Side-chain swaps in a minibinder against a DUF4911 protein

The target is a bacterial DUF4911 domain-containing protein: MDSPLSKRYYRLSRASIGYLRFILESYDGLLFARTLDSVGALVEIAYPPSRAVDAEALLTALSAEIPLLEVPPPPAEDYRPL

The starting minibinder is: SDKKLEKFFNKVIKELDKEIKKVKSAKDALKVKKKLRKYLFMWEKYRDYMSEKVYNYLKKKFKKVVPKLHSLLIKYLALENQ

The predicted pose of the binder on its target:
Amino acid sequence: MDSPLSKRYYRLSRASIGYLRFILESYDGLLFARTLDSVGALVEIAYPPSRAVDAEALLTALSAEIPLLEVPPPPAEDYRPL
Amino acid sequence: SDKKLEKFFNKVIKELDKEIKKVKSAKDALKVKKKLRKYLFMWEKYRDYMSEKVYNYLKKKFKKVVPKLHSLLIKYLALENQ
Repeated sequence: MDSPLSKRYYRLSRASIGYLRFILESYDGLLFARTLDSVGALVEIAYPPSRAVDAEALLTALSAEIPLLEVPPPPAEDYRPL
Repeated sequence: SDKKLEKFFNKVIKELDKEIKKVKSAKDALKVKKKLRKYLFMWEKYRDYMSEKVYNYLKKKFKKVVPKLHSLLIKYLALENQ
């Protein structure tokens, strides 16, 4: 059984979702993003705990250039978990 | 045209690579990141004017630039917070 992924939740602008996804996809399987609410631009970002230092450093760097508002995990009834 | 857009974005990517080599601070890295974001937006705006071959070729080249620049931003953010 694989270890569960670490998950963090962000709200951002709808205009930044494409940029965010492009940046994350440039890192060959380091982070995985799915949009939970396209209207409110709520994004789930998942990464292996073994890569947390690298993944979280990338998210910190992204926060320095685009508004990323970290939010608590949304209620499970509002989306299907991975 | 397809050929003109390929030439233009190849030149953009080469210039970004040159600017990356000159990065000596988080501020420098953020300036180059802002330029990258601008050209990524422009490149997507012109998607319908490119063949699939040219679009995917440029996509691959832009994706190689991203980790180089983010690793510098991460490095300098960490150094400047010591």

Every structure and outcome here is a computed prediction, and none has been confirmed by experiment.

1. Is the starting binder improved by K59R/L77T? Prediction: It appears not; binding worsens sharply. In the binder's third helix, Lys59 only grazes target Phe22, while Leu77 rests against target Ala61. The variant cannot be placed reliably on the target, so its new contacts are unknown. Smaller, more polar threonine may cover Ala61 poorly, but the effects of the swaps cannot be separated. The starting design remains the current lead.

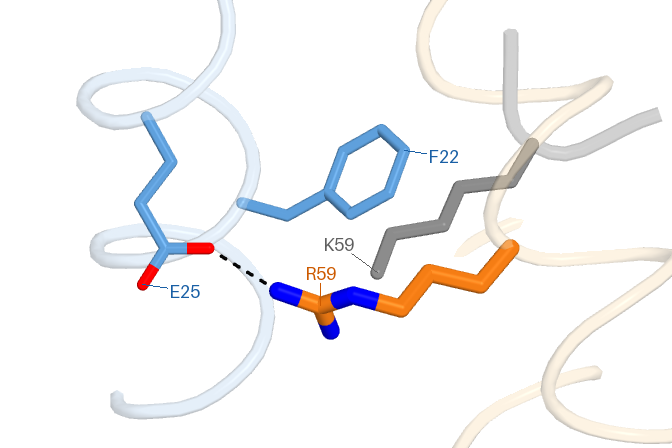
K59R is shown near target Phe22 and Glu25, with the old side chain in gray, the new one in orange and target residues in blue. Throughout, dashed lines are the polar contacts of just the one model drawn; the text goes by what most predictions agree on, which may be fewer bonds.

2. Does the E44L variant outperform the current lead at binding? Prediction: No, it underperforms. Glu44, in the binder's second helix, has no lasting contact with the target, and the leucine variant's position on the target is uncertain. The contacts do not explain this loss, and Glu44 stays.

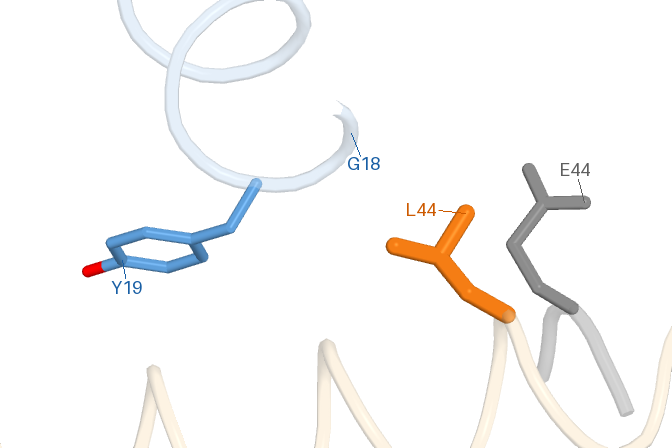
E44L is shown with target Gly18 and Tyr19.

3. What is the verdict on F62S? Prediction: Detrimental to binding. Phe62, in the binder's third helix, lies against target Phe22, an aromatic pairing that can shield both rings from water. No dependable arrangement emerges with serine. Its short, polar side chain probably cannot replace that nonpolar surface, and the swap is dropped.

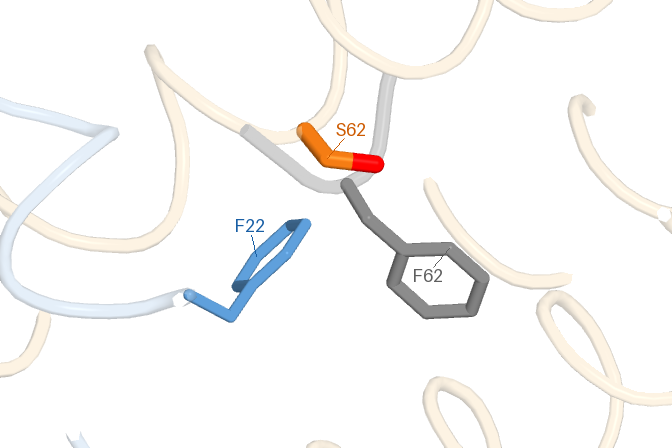
F62S is shown beside target Phe22.

4. Where does the R37Y variant stand relative to the current lead in binding the target? Prediction: Far behind. From the binder's second helix, Arg37 hydrogen-bonds to target Ser16 and leans on target Tyr19. Where tyrosine would sit is unresolved, but its broad, rigid ring may fit badly in a space that flexible arginine can adapt to. The lead is unchanged.

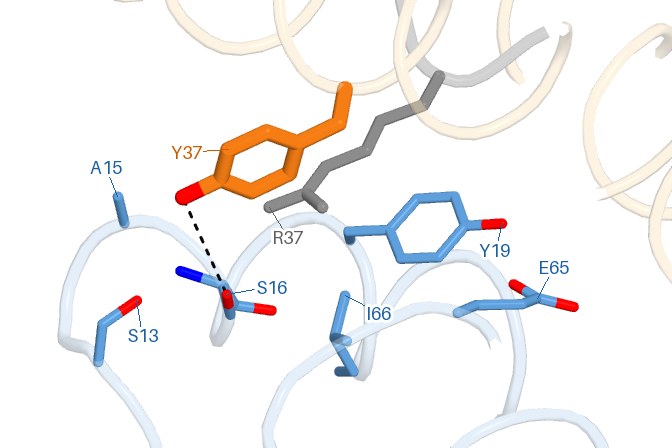
R37Y is shown among target residues including Ser16, Tyr19, Glu65 and Ile66.

5. Should L30H go forward into affinity maturation? Prediction: No; it seems to undermine binding. Leu30, in the binder's second helix, touches target Ala64 and Glu65, whereas histidine keeps only Ala64. Elsewhere, binder His70 gains a hydrogen bond to target Glu65. That bond apparently does not make up for losing leucine's nonpolar cover over this part of the target helix.

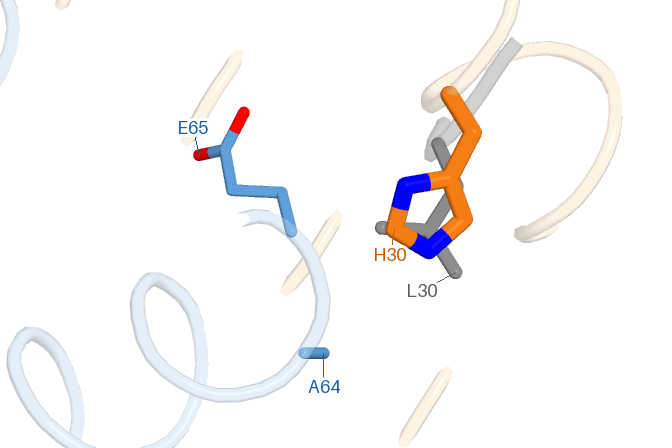
L30H is shown with target Ala64 and Glu65.

6. Relative to the current lead, would F62R be expected to raise or lower binding? Prediction: Lower it, most likely. The swap removes the binder ring that meets target Phe22, and the resulting complex is too uncertain to interpret. Since both small serine and long arginine fall short, the likely need is for hydrophobic surface more than size alone. Binder Phe62 stays.

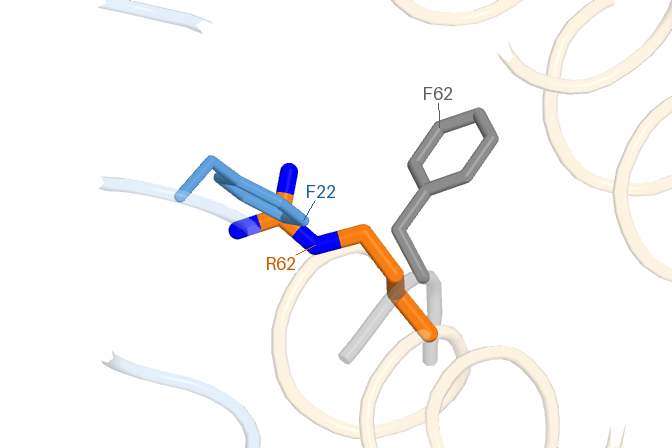
F62R is shown near target Phe22, with the variant overlaid on the earlier design's pose.

7. Is this binder improved by K33L? Prediction: It appears so, and by a large margin. Lys33, in the binder's second helix, hydrogen-bonds to target Tyr19 and forms a salt bridge with target Glu65. Leucine gives up these polar links but still lies against Glu65. Binder Arg37 leaves target Ser16, takes over the salt bridge and reaches target Ile66, while binder His70 gains a hydrogen bond to Glu65. Plausibly, leucine is cheaper to bury than a charged lysine, and its neighbors can satisfy the glutamate instead. This variant becomes the current lead.

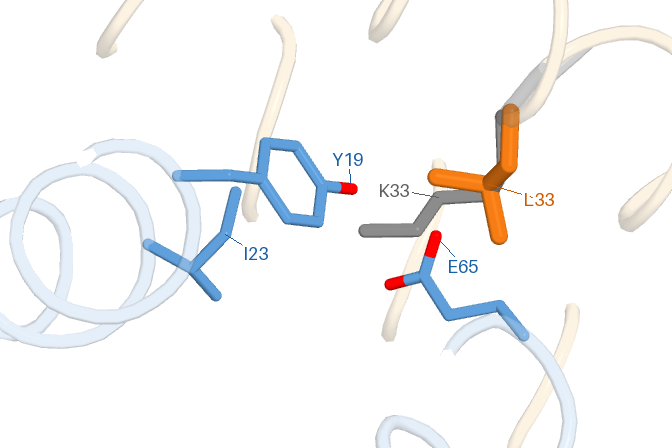
K33L is shown with target Tyr19, Ile23 and Glu65.

8. Does the R37L/I74P variant outperform the current lead at binding? Prediction: No, it underperforms badly. Binder Arg37 touches target Tyr19 and Ile66 and holds target Glu65 by a salt bridge and a hydrogen bond to its backbone. Binder Ile74, in the third helix, meets target Ala57 and Ala61. The variant finds no reliable placement. Leucine cannot make arginine's polar bonds, and proline may distort the helix, so either swap could be responsible. Neither is kept.

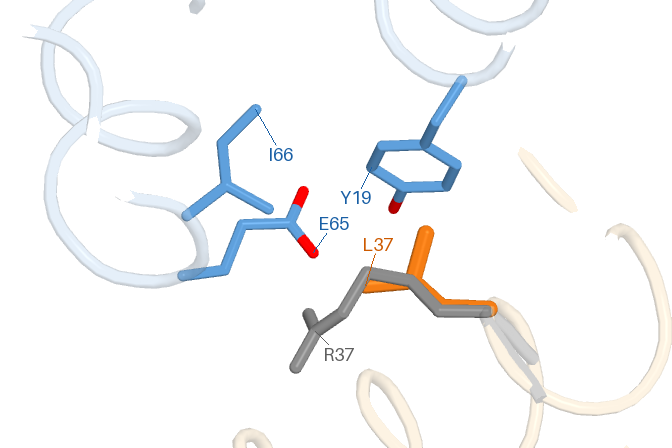
R37L is shown near target Tyr19, Glu65 and Ile66, with the variant overlaid on the earlier design's pose.

9. What is the verdict on V12A/L40V? Prediction: Neutral for binding. Position 12, in the binder's first helix, makes no persistent target contact with either side chain. In its second helix, Leu40 spans target Tyr19 and Phe22, while the shorter valine reaches only Phe22. This suggests that touching Tyr19 from here is dispensable. With no clear gain, the lead stays as it is.

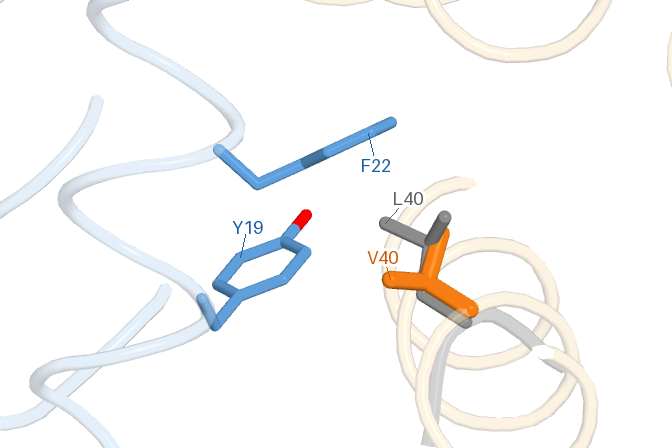
L40V is shown with target Tyr19 and Phe22.

10. Where does the L40K/F62K variant stand against the current lead in binding? Prediction: Far behind. Binder Lys40 retains leucine's contacts with target Tyr19 and Phe22 and adds Gly18. Binder Lys62 still touches Phe22, hydrogen-bonds to its backbone and forms a salt bridge with target Glu25, which binder Tyr55 and Lys59 also reach. Meanwhile, binder Arg37 loses its salt bridge to target Glu65. The cost of burying charges against aromatic rings probably outweighs the new polar bonds, and the pair is dropped.

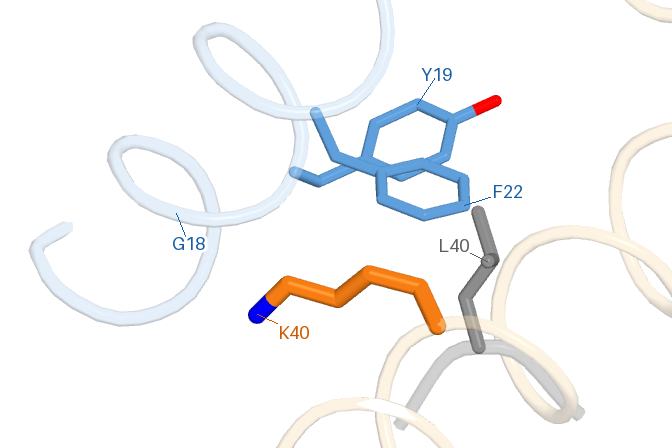
L40K is shown with target Gly18, Tyr19 and Phe22.

11. Should E19D/L40V go forward into affinity maturation? Prediction: Optional; binding seems unaffected. Binder position 19, in the first helix, has no regular target partner as glutamate or aspartate. Binder Val40 again keeps target Phe22 and lets go of target Tyr19. This time binder Phe41 meets that tyrosine and binder His70 reaches target Leu62, without evident benefit. The lead takes neither swap.

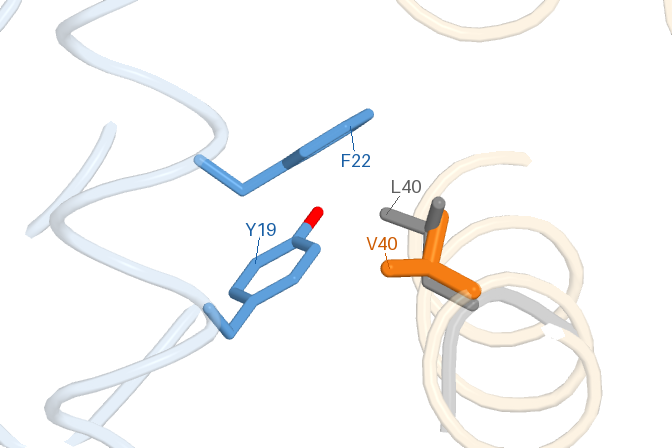
L40V is shown beside target Tyr19 and Phe22.

12. Would K59A/L77Y be expected to raise or lower binding relative to the current lead? Prediction: Lower it, most likely. Binder position 59 merely brushes target Phe22, whether lysine or alanine. Binder Leu77 sits against target Ala61, but tyrosine loses that contact and only skims target Thr60. A poor fit for the larger ring is a reasonable guess, though this variant does not isolate it. Both swaps are set aside.

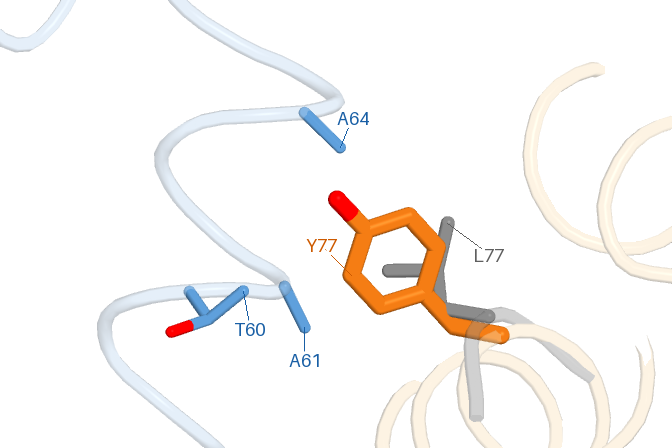
L77Y is shown with target Thr60, Ala61 and Ala64.

13. Is the current lead improved by L30H/L33F? Prediction: It appears not; binding worsens greatly. Both binder leucines rest on target Glu65. Their replacements still touch it, and binder His30 adds a hydrogen bond to it and a contact with target Ala64. Binder His70, however, shifts its hydrogen bond from Glu65 to target Tyr27. The new rings may crowd the arrangement around the glutamate, and the leucines stay.

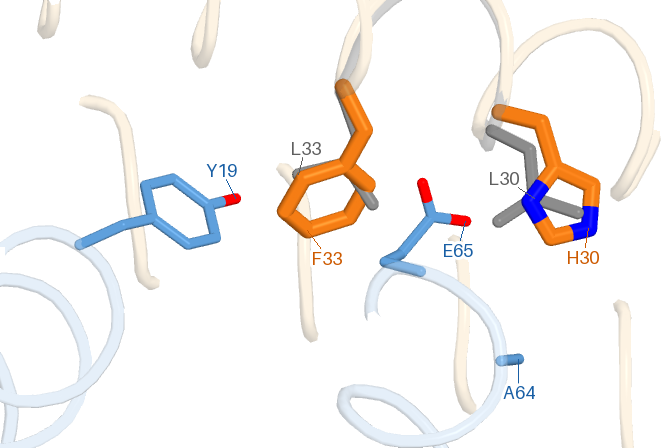
L30H/L33F is shown with target Tyr19, Ala64 and Glu65.

14. Does the R37E/P67V variant outperform the current lead at binding? Prediction: Yes, it outperforms. Binder Glu37 keeps target Tyr19 but gives up arginine's links to target Glu65 and Ile66. In the binder's third helix, Pro67 touches target Tyr27, and valine extends that contact to Ser26. Binder Lys59 now settles against target Phe22 and binder Leu77 reaches target Ala64, although binder Lys63 loses its salt bridge to target Glu25. Replacing proline may let the helix seat better, but neither swap can be credited alone. The pair joins K33L in the new lead.

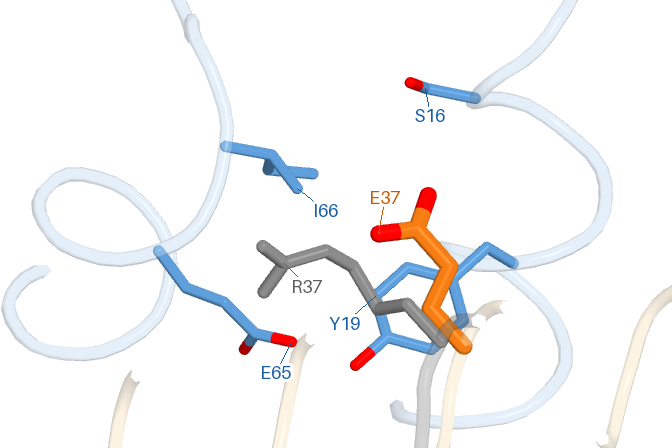
R37E is shown with target Ser16, Tyr19, Glu65 and Ile66.

15. What is the verdict on E37P/L79I? Prediction: Neutral for binding. Binder Pro37 touches target Tyr19 as glutamate does, and binder position 79, late in the third helix, has no sustained target contact before or after. Binder Leu36 gains Tyr19, while binder Leu77 slips off target Ala64. The negative charge at position 37 thus looks unnecessary. The lead is retained.

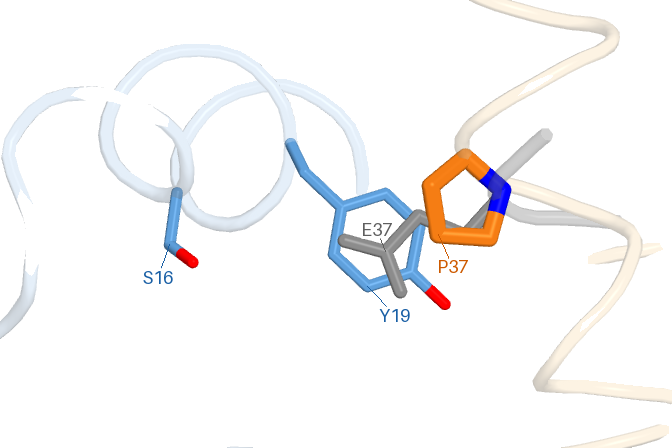
E37P is shown with target Ser16 and Tyr19.

16. Where does the L77F variant stand relative to the current lead in binding? Prediction: Behind it. Binder Leu77 covers target Ala61 and Ala64, whereas phenylalanine moves along to Ala64 and Glu65. Farther away, binder Val66 and Val67 lose target Ser26, and contacts around target Tyr19 rearrange. The bulkier ring seems to nudge the binder out of its seat, consistent with the earlier tyrosine variant. Leu77 stays.

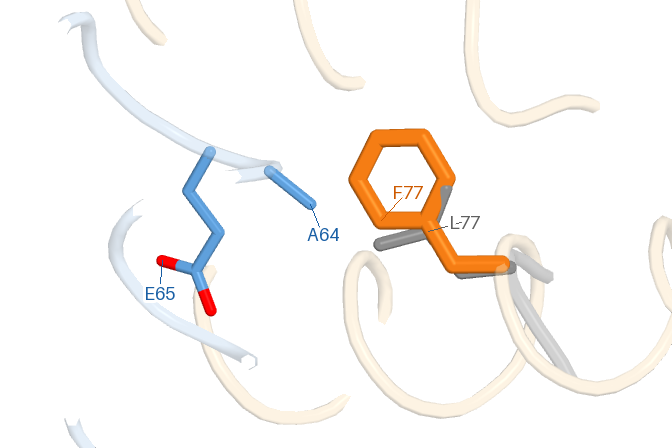
L77F is shown near target Ala64 and Glu65, with the old binder overlaid on the new pose.

17. Should L33F go forward into affinity maturation? Prediction: No; it seems to undermine binding severely. Binder Phe33 meets target Glu65 just as leucine does, but its surroundings shift. Binder His70 and Leu73 come to lie against Glu65, while binder Ile74 loses target Leu58 and binder Leu77 loses target Ala64. With the swap now isolated, hydrophobicity alone looks insufficient at position 33; leucine's size and shape probably matter too.

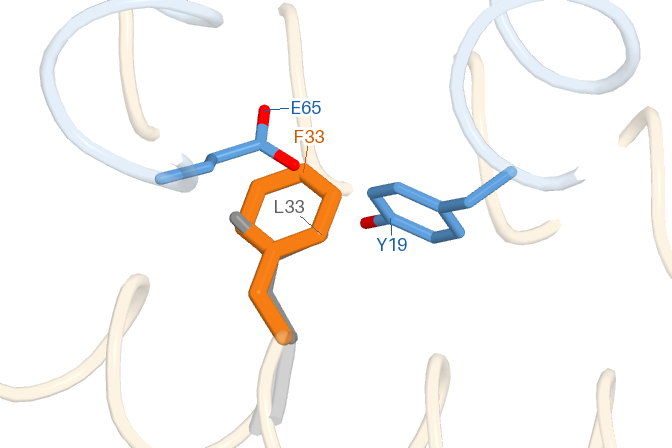
L33F is shown with target Tyr19 and Glu65.

18. Relative to the current lead, would I74V be expected to raise or lower binding? Prediction: Neither; it would likely leave binding about the same. Binder Ile74 contacts target Ala57 and Leu58. Valine, a carbon shorter, keeps only Ala57, and binder Leu77 loses target Ala64. A smaller branched, nonpolar side chain apparently suffices here, but the lead keeps isoleucine.

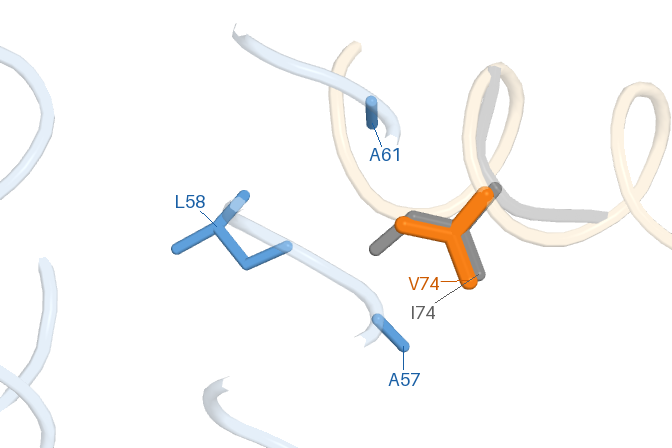
I74V is shown with target Ala57, Leu58 and Ala61.

19. Is the current lead improved by E37A? Prediction: It appears not; binding hardly changes. Binder Ala37 preserves glutamate's contact with target Tyr19 despite having only a methyl side chain. Together with the proline variant, this suggests that the useful contact comes from atoms near the backbone and that the acid group adds little. The swap is not adopted.

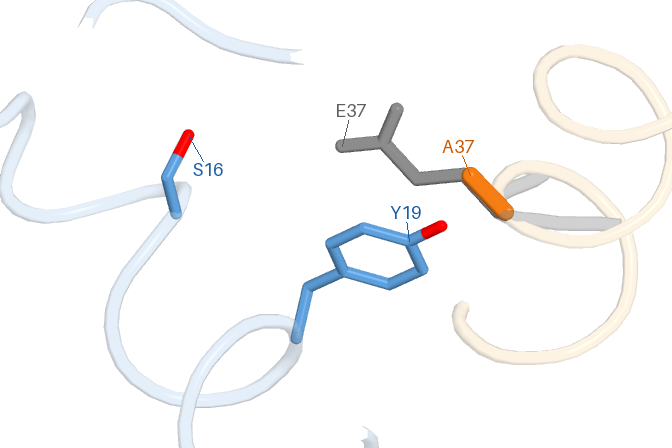
E37A is shown with target Ser16 and Tyr19.

The best design overall carries K33L/R37E/P67V. Its interface is modelled with confidence, and it is predicted to bind far better than the starting design.

Its sequence is: SDKKLEKFFNKVIKELDKEIKKVKSAKDALKVLKKLEKYLFMWEKYRDYMSEKVYNYLKKKFKKVVVKLHSLLIKYLALENQ

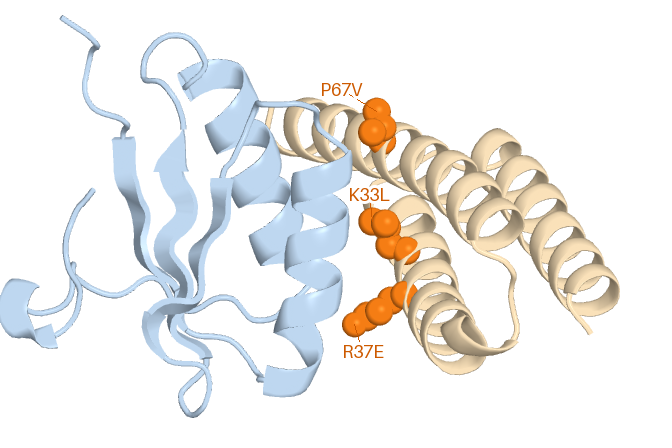
The whole final complex is shown with the target in pale blue, the binder in pale orange and the side chains that differ from the start as orange spheres.

What, then, does this target want from a binder? The predictions favor a largely nonpolar face built from the binder's second and third helices. Target Phe22 is surrounded by binder Leu40, Trp43, Phe62 and Val66, along with Lys59 and Lys63. Phenylalanine is preferred at binder position 62, while leucine or valine serves at 40. Nearby, binder Val67 covers target Ser26 and Tyr27, although its predicted benefit is seen only together with R37E.

Along the target helix bearing Ala57 to Glu65, the predictions favor medium-sized aliphatic side chains: leucine at binder positions 30, 33 and 77, and isoleucine or valine at 74. Leucine in place of lysine at 33 gives the clearest gain. Binder Leu73 meets target Ala61 and binder His70 offers target Glu65 a hydrogen bond, though neither position is tested by a swap. In the final setting, binder position 37 accepts glutamate, alanine or proline against target Tyr19.

The predictions disfavor serine or a positive charge at binder position 62, histidine at 30, aromatic rings at 33, 37 and 77, and, for unclear reasons, leucine at 44. Lysine at 40 and proline at 74 are suspect, though each appears only with another swap. Overall, they favor nonpolar side chains of the right size over extra bulk or extra polar bonds.